# Fitting a minibinder to ribosomal protein bS6

A β-sheet offers a binder no deep pocket, so side chains must find purchase on a shallow surface. The site on small ribosomal subunit protein bS6 from Chloroflexota adds a complication: its hydrophobic and aromatic residues lie among charged groups, mostly positive, and beside a loop.

Target sequence: MDVITERIYDYEIGMIVTPDATEEELSSIIDKVNTLITDSGGSVKETDIRGVKRMLYPIKKFREGLYVFQQFSVESNKVSVINNHLNINQSVLRYLITRL

Starting binder, 81 residues: SKEEERKKIIRILKLAVEVGFMKPEEAKKLLEMVKKGKLSPKELKKIIIKELKNALFEGEFDDEENEKKIQELLEALDELQ

Backbone model:
């Protein structure tokens, strides 16, 4: 059996959070994501909170959303943990993790 | 090999059309540009990722059933060197 260390890559999360989220709720979402990254052996590089923006098309009946982008590094096999967390969060209207 | 790389690019472009953010006419144009050496595979990846992000985050694309196809596209892009 080969012991293979997964490759570490740079990733970006883009997410749209419900405009109803308070600053405390938004901070909690970001803090949880940061914790998942660091618990996975990764590191957070940049967080860009762009604020509330009007969307061209509604998502789940919202016409505005809070836009957040985060750059981080992690082993490729740990991306699914972060995807799954974002997928079940009712305040996250849309998200995408891409490899840089 | 060039042949394997071209097959990967064709699959990526088909996935982009199937997901719904890229029109078949655009995919055909991008493929021709790659064949003519006017567009590198790395440049193609950047274009496709940018168009996907624009579709998802500018609210132009509202098809939640495409999550699996989007992940397939991202995996295919990661395999392209």
């Amino acid at each position: 059996m080969d012991v293979i260390t997964e490759r570490i890559y740079d990733y970006e999360i883009g997410m749209i959070v419900t405009p109803d989220a308070t600053e405390e709720e938004l901070s909690s979402i970001i803090d949880k994501v940061n914790t998942l990254i660091t618990d996975s052996g990764g590191s957070v590089k940049e967080t860009d909170i762009r604020g509330v923006k009007r969307m061209l098309y509604p998502i789940k009946k919202f016409r505005e959303g809070l836009y957040v982008f985060q750059q981080f590094s992690v082993e490729s096999n740990k991306v699914s943990v972060i995807n799954n967390h974002l997928n079940i969060n009712q305040s996250v209207l849309r998200y995408l993790i891409t490899r840089l | 090999s060039k042949e394997e790389e071209r097959k990967k690019i064709i699959r990526i472009l088909k996935l982009a059309v199937e997901v719904g953010f890229m029109k078949p006419e655009e995919a055909k144009k991008l493929l021709e540009m790659v064949k003519k050496g006017k567009l590198s595979p790395k440049e193609l990846k950047k274009i496709i990722i940018k168009e996907l992000k624009n579709a998802l985050f500018e609210g132009e694309f509202d098809d939640e059933e495409n999550e699996k196809k989007i992940q397939e596209l991202l995996e295919a892009l990661d395999e392209l060197q």

The binder meets the target through helix 3, helix 4 and the loop between them. Each design is made from, and compared with, the best so far, called the baseline. All structures and changes in binding described here are computed, not measured.

## D63M

The binder's loop residue Asp63 has no steady contact with the target. With methionine here, the predicted effect is neutral, and the swap is not kept. Met63 only grazes the target's Arg94, apparently too little to matter.

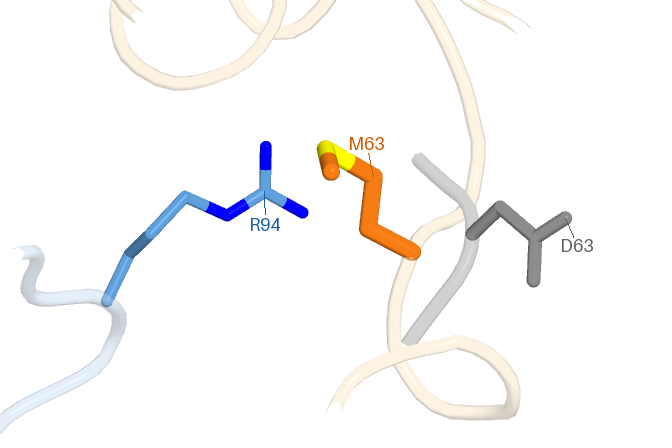
D63M beside the target's Arg94, with the old side chain gray, the new one orange and target residues blue. In every panel, a dashed line is a polar contact in that particular model; the discussion ignores those that don't recur across predictions.

## K45R

Lys45, in the binder's helix 3, lies near the like charge of the target's Arg99. The arginine design is a better predicted binder and becomes the baseline. The charges remain close, but Arg45 hydrogen-bonds to the backbone of target Arg99. Its longer reach and extra donors probably make that bond possible.

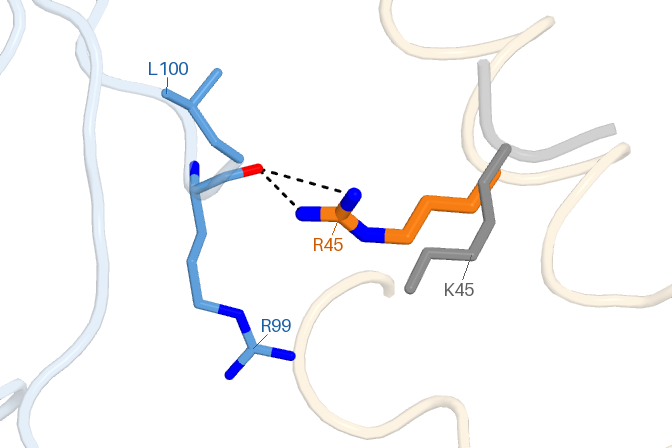
K45R with the target's Arg99 and Leu100.

## D63Q

In this baseline, the binder's Asp63 rests against the target's Arg94 and forms a salt bridge with it. Glutamine leaves predicted binding about level and is not adopted. Gln63 touches target Arg94 and Tyr95 and hydrogen-bonds to the latter's backbone, perhaps offsetting the lost salt bridge.

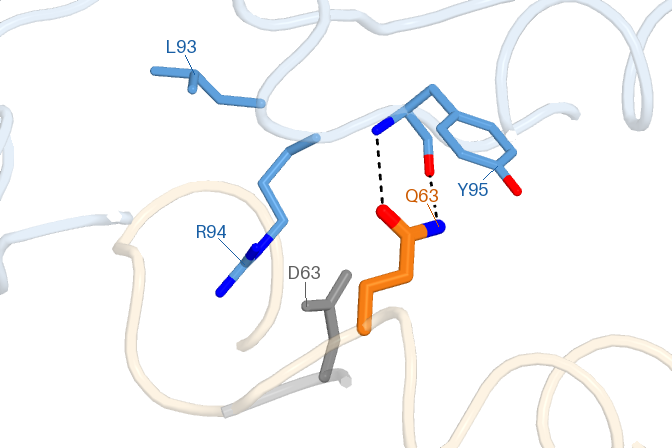
D63Q with the target's Leu93, Arg94 and Tyr95.

## E58R

Glu58, at the end of the binder's helix 3, just brushes the target's Lys53 and Leu56. With the charge reversed, the design is expected to be a much weaker binder and is dropped. Arg58 makes backbone hydrogen bonds with target Leu56 and Tyr57, while binder Phe57 loses touch with target Met15. Removing an acid from this positively charged region may outweigh the bonds.

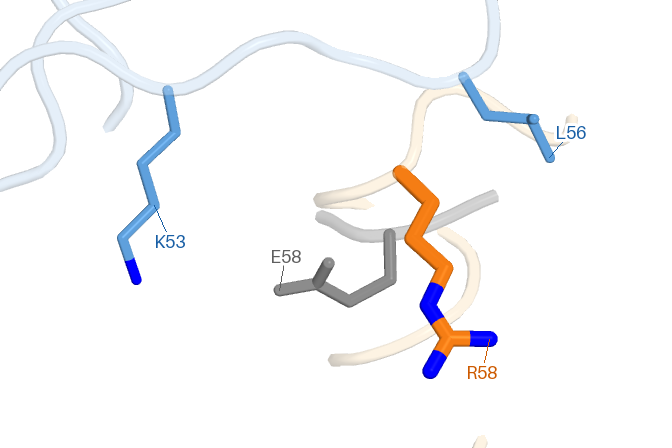
E58R with the target's Lys53 and Leu56.

## F61L

The binder's loop residue Phe61 hydrogen-bonds through its backbone to the target's Arg94. The leucine design comes out ahead in the prediction and is carried forward. That bond survives, and neighboring contacts shift: binder Glu58 gains packing and a hydrogen bond with target Leu56, while binder Phe57 trades target Met15 and Tyr67 for Arg94. The smaller side chain may let the loop settle differently, though its own contacts do not explain the gain.

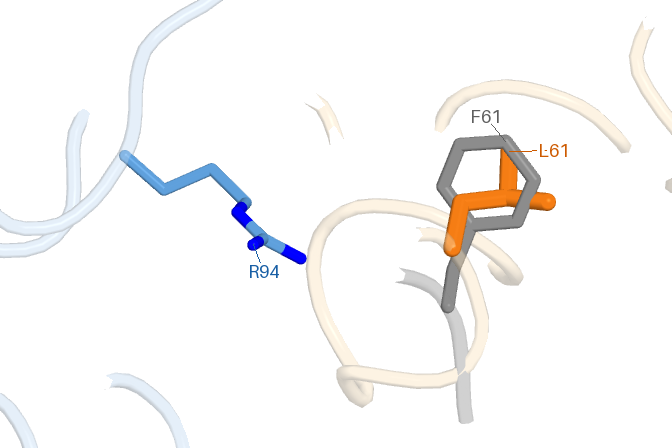
F61L beside the target's Arg94.

## F57S

Phe57, in the binder's helix 3, covers the target's Gly14, Ile16, Arg94, Tyr95 and Leu96, and has a backbone hydrogen bond to target Tyr67. The predicted effect of serine is strongly negative, so the baseline stands. No reliable bound arrangement emerges. Glycine's lack of a side chain leaves room on the sheet for a ring, and this swap presumably leaves that space empty.

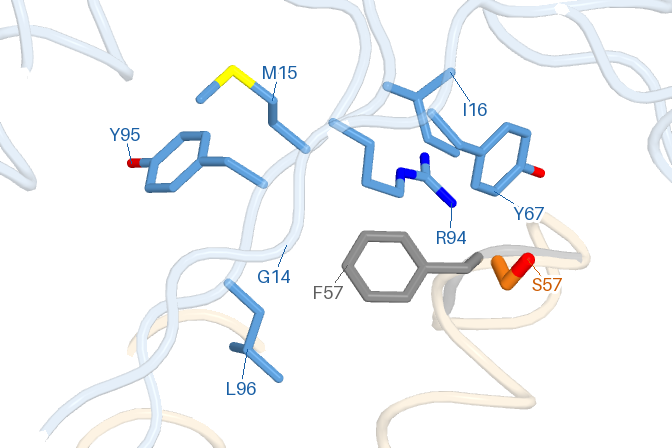
F57S laid onto the earlier design's pose, with the target's Gly14, Ile16, Tyr67, Tyr95 and Leu96.

## E58M

The binder's Glu58 now lies against the target's Leu56, hydrogen-bonds to its backbone, and shares a backbone bond with target Tyr57. Methionine gives a far poorer predicted binder and is discarded. Met58 makes only a backbone-to-backbone bond with target Leu56. Since a neutral and a positive replacement both fare badly, the carboxylate itself seems to matter.

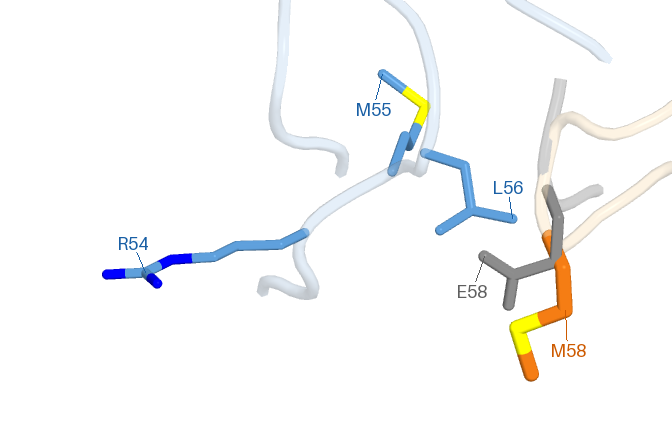
E58M with the target's Arg54, Met55 and Leu56.

## F57L/E60M/I70T

The binder's Phe57 covers the patch around target Gly14, its loop residue Glu60 touches target Tyr57, and Ile70 in helix 4 grazes target Leu96. This design falls far behind in the prediction and is set aside. The model cannot place it on the target with confidence. Loss of the ring is a plausible cause, given F57S, but the three swaps cannot be separated.

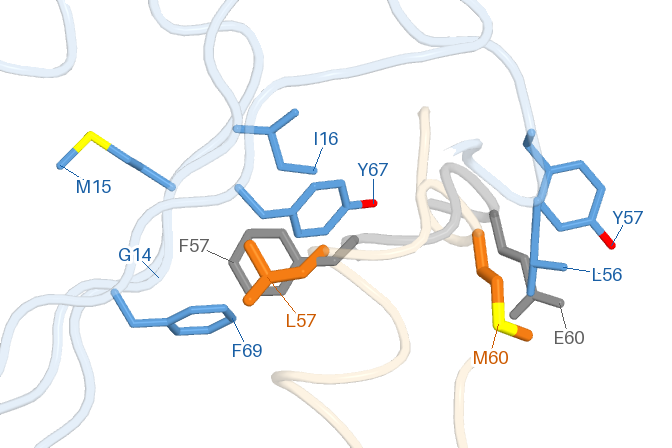
F57L/E60M with the target's Gly14, Ile16, Leu56, Tyr57 and Tyr67.

## L56F/F57S/D63M

Leu56, in the binder's helix 3, contacts the target's Arg94 and Leu96, with a backbone hydrogen bond to the former. Binder Phe57 covers the Gly14 patch, and binder Asp63 pairs with target Arg94. The combination is expected to be a stronger binder and becomes the baseline.

The binder shifts on the target. Phe56 now covers target Gly14, Ile16, Tyr67, Phe69, Tyr95 and Leu96, while Ser57 touches target Phe69 and Met63 rests on target Arg94. Binder Glu58 gains a salt bridge with target Lys53. The new ring appears to take over the old one's job, which would explain why serine is now tolerated. No swap is isolated in this pose, so the gain belongs to the set.

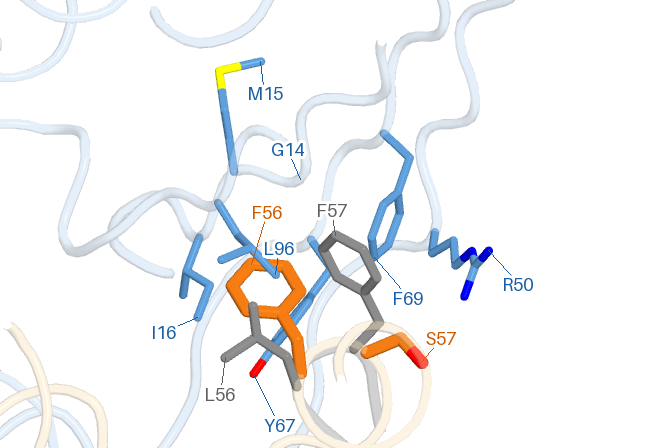
L56F/F57S with the old binder laid onto the new pose, showing the target's Gly14, Ile16, Tyr67, Phe69 and Leu96.

## D62E

The binder's loop residue Asp62 sits against the target's Tyr57. Lengthening it to glutamate has essentially no predicted effect, and aspartate stays. Glu62 keeps both the contact and the charge, which likely makes the two interchangeable.

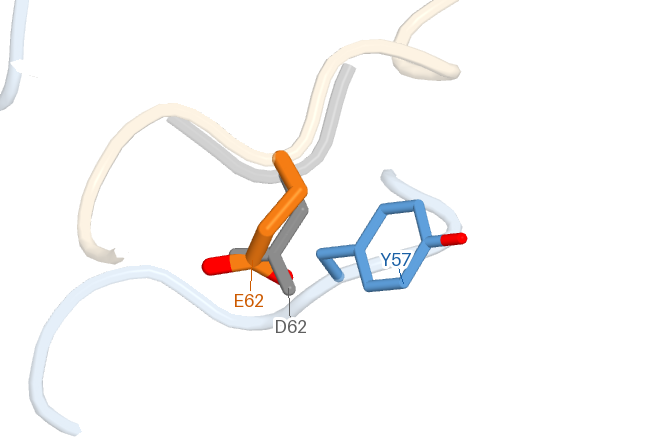
D62E beside the target's Tyr57.

## E64F

Glu64, in the binder's loop, touches the target's Ile59, hydrogen-bonds to the backbone of target Lys60 and forms a salt bridge with target Arg94. The phenylalanine design is a much poorer predicted binder and is not kept. Phe64 merely skims Arg94, and binder Glu67 loses its own salt bridge to that residue. A nonpolar ring evidently cannot sustain this polar network.

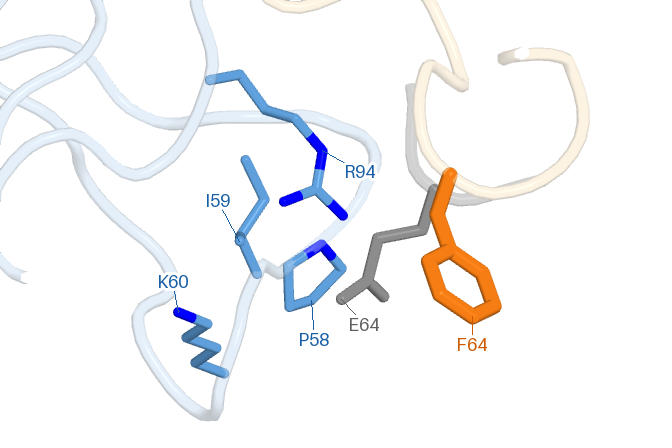
E64F with the target's Pro58, Ile59, Lys60 and Arg94.

## I70M

Ile70, in the binder's helix 4, makes only glancing contact with the target's Leu96. Methionine comes out level in the prediction, leaving the baseline unchanged. Met70 packs more fully against Leu96, but binder Lys53 moves from target Thr98 toward target Phe69 and the like charge of target Arg50. These changes may cancel.

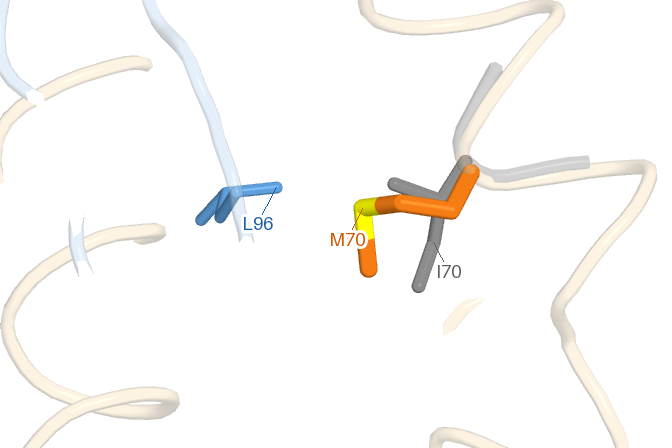
I70M beside the target's Leu96.

## K53T/F56Y/E67Y

The binder's Lys53, in helix 3, pairs with target Glu12 and touches target Thr98. Binder Phe56 fills the Gly14 patch, and Glu67 in helix 4 pairs with target Arg94. The design is expected to bind about as well as the baseline and is not adopted. Both salt bridges disappear, as Thr53 keeps only light contacts and Tyr67 has no steady partner. Tyr56 hydrogen-bonds to the backbone of target Gly14 and Leu96. Either these bonds compensate or the bridges contribute little.

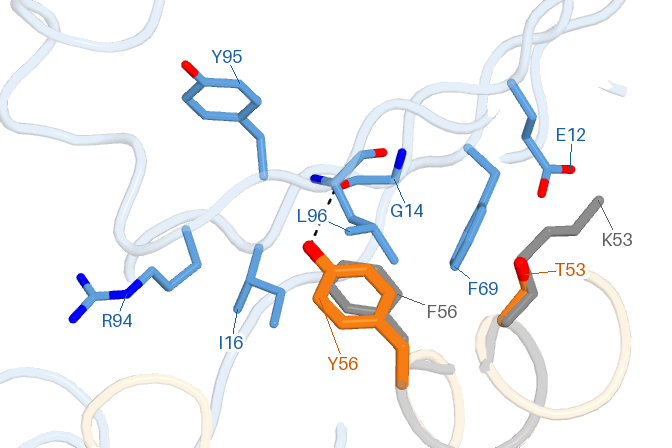
F56Y/K53T with the target's Glu12, Gly14, Ile16, Phe69 and Leu96.

## R45L/I49V/M63F

The binder's Arg45 packs and hydrogen-bonds with target Arg99, Ile49 in helix 3 touches target Thr98, and Met63 rests on target Arg94. Together the swaps have a neutral predicted effect and are not retained. Leu45 has no steady contact, Val49 and Phe63 keep their predecessors' partners, and binder Phe56 gains target Met15. The Arg45 bond may matter less in this pose, or the other changes may mask its loss.

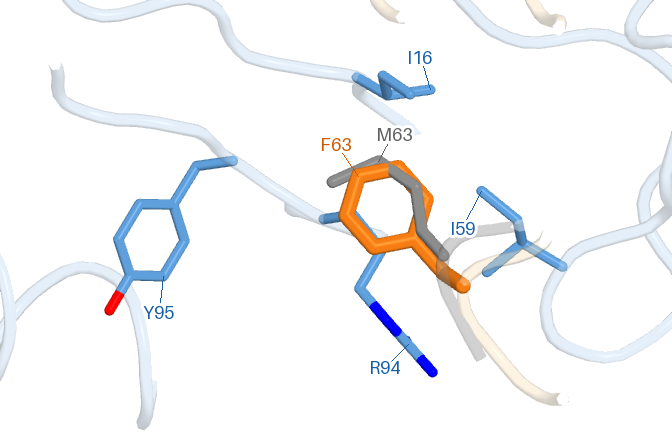
M63F with the target's Ile16, Ile59, Arg94 and Tyr95.

## F56Y

The binder's Phe56 lies over target Gly14, Ile16, Tyr67, Phe69, Tyr95 and Leu96. Tyrosine alone makes neither a better nor a poorer predicted binder, so phenylalanine stays. Tyr56 hydrogen-bonds to the backbone of target Gly14 but gives up target Tyr67 and Tyr95, and binder Glu64 loses its salt bridge. Either ring seems to serve, with the hydroxyl bringing no net gain.

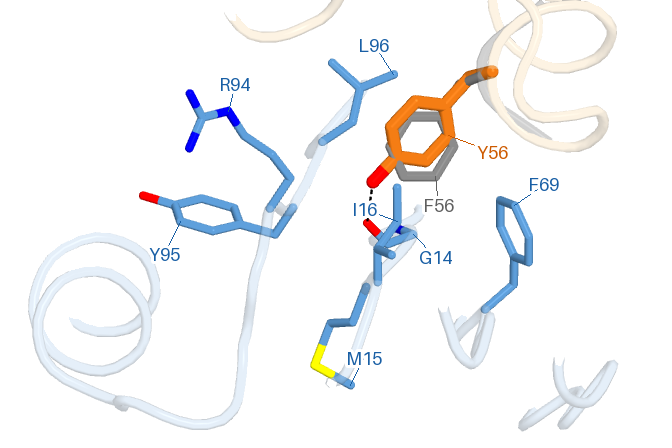
F56Y with the target's Gly14, Ile16, Phe69, Tyr95 and Leu96.

## D62V

Valine replaces the binder's Asp62, which touches target Tyr57. The predicted effect is strongly negative, and the swap is dropped. Val62 finds no steady partner, and binder Glu64 loses its hold on target Ile59 and Lys60. An uncharged, branched residue may unsettle the loop.

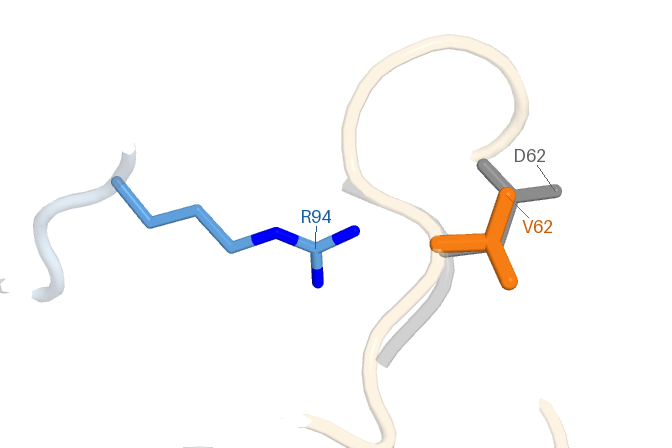
D62V with the old binder laid onto the new pose, showing the target's Arg94.

## D62S

Serine puts a small polar group where the binder's Asp62 meets target Tyr57. This design comes out far behind in the prediction and is not kept. Ser62 still touches Tyr57, but binder Phe56 loses target Tyr67 and binder Ser57 loses target Phe69. Since glutamate is tolerated while valine and serine are not, the negative charge probably matters, although no salt bridge accounts for it.

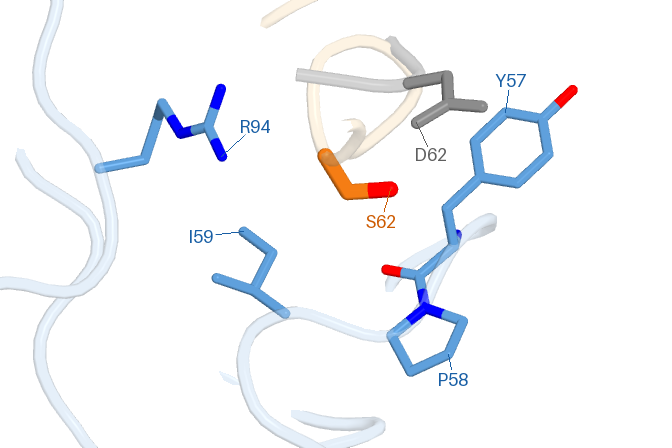
D62S with the target's Tyr57, Pro58, Ile59 and Arg94.

## What this target wants

The best design carries K45R/L56F/F57S/F61L/D63M. It is a far better predicted binder than the starting design, and its interface is modelled with confidence.

Final sequence: SKEEERKKIIRILKLAVEVGFMKPEEAKKLLEMVKKGKLSPKELRKIIIKELKNAFSEGELDMEENEKKIQELLEALDELQ

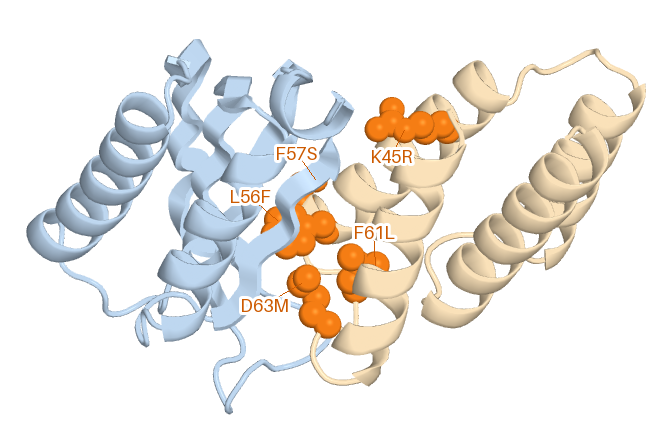
The final complex, with the target pale blue, the binder pale orange and side chains that differ from the start as orange spheres.

Above all, the predictions favor an aromatic ring over the target's Gly14, Ile16 and Leu96. Binder position 57 supplies it in the starting pose, and position 56 does so in the final one, where phenylalanine and tyrosine serve about equally. The binder's Ile49, Leu52 and Leu74 add hydrophobic contact with target Thr98 and Leu96.

Around this center, the predictions favor acids at binder positions 58, 62 and 64, facing the target's Lys53, its Tyr57 loop and Arg94. Leucine is preferred to phenylalanine at binder position 61. Arginine is preferred to lysine at 45, at least in the starting pose, while position 63 accepts varied side chains. The changes to avoid are removing the central ring without supplying another, and replacing any of those three acids with an uncharged or positive residue.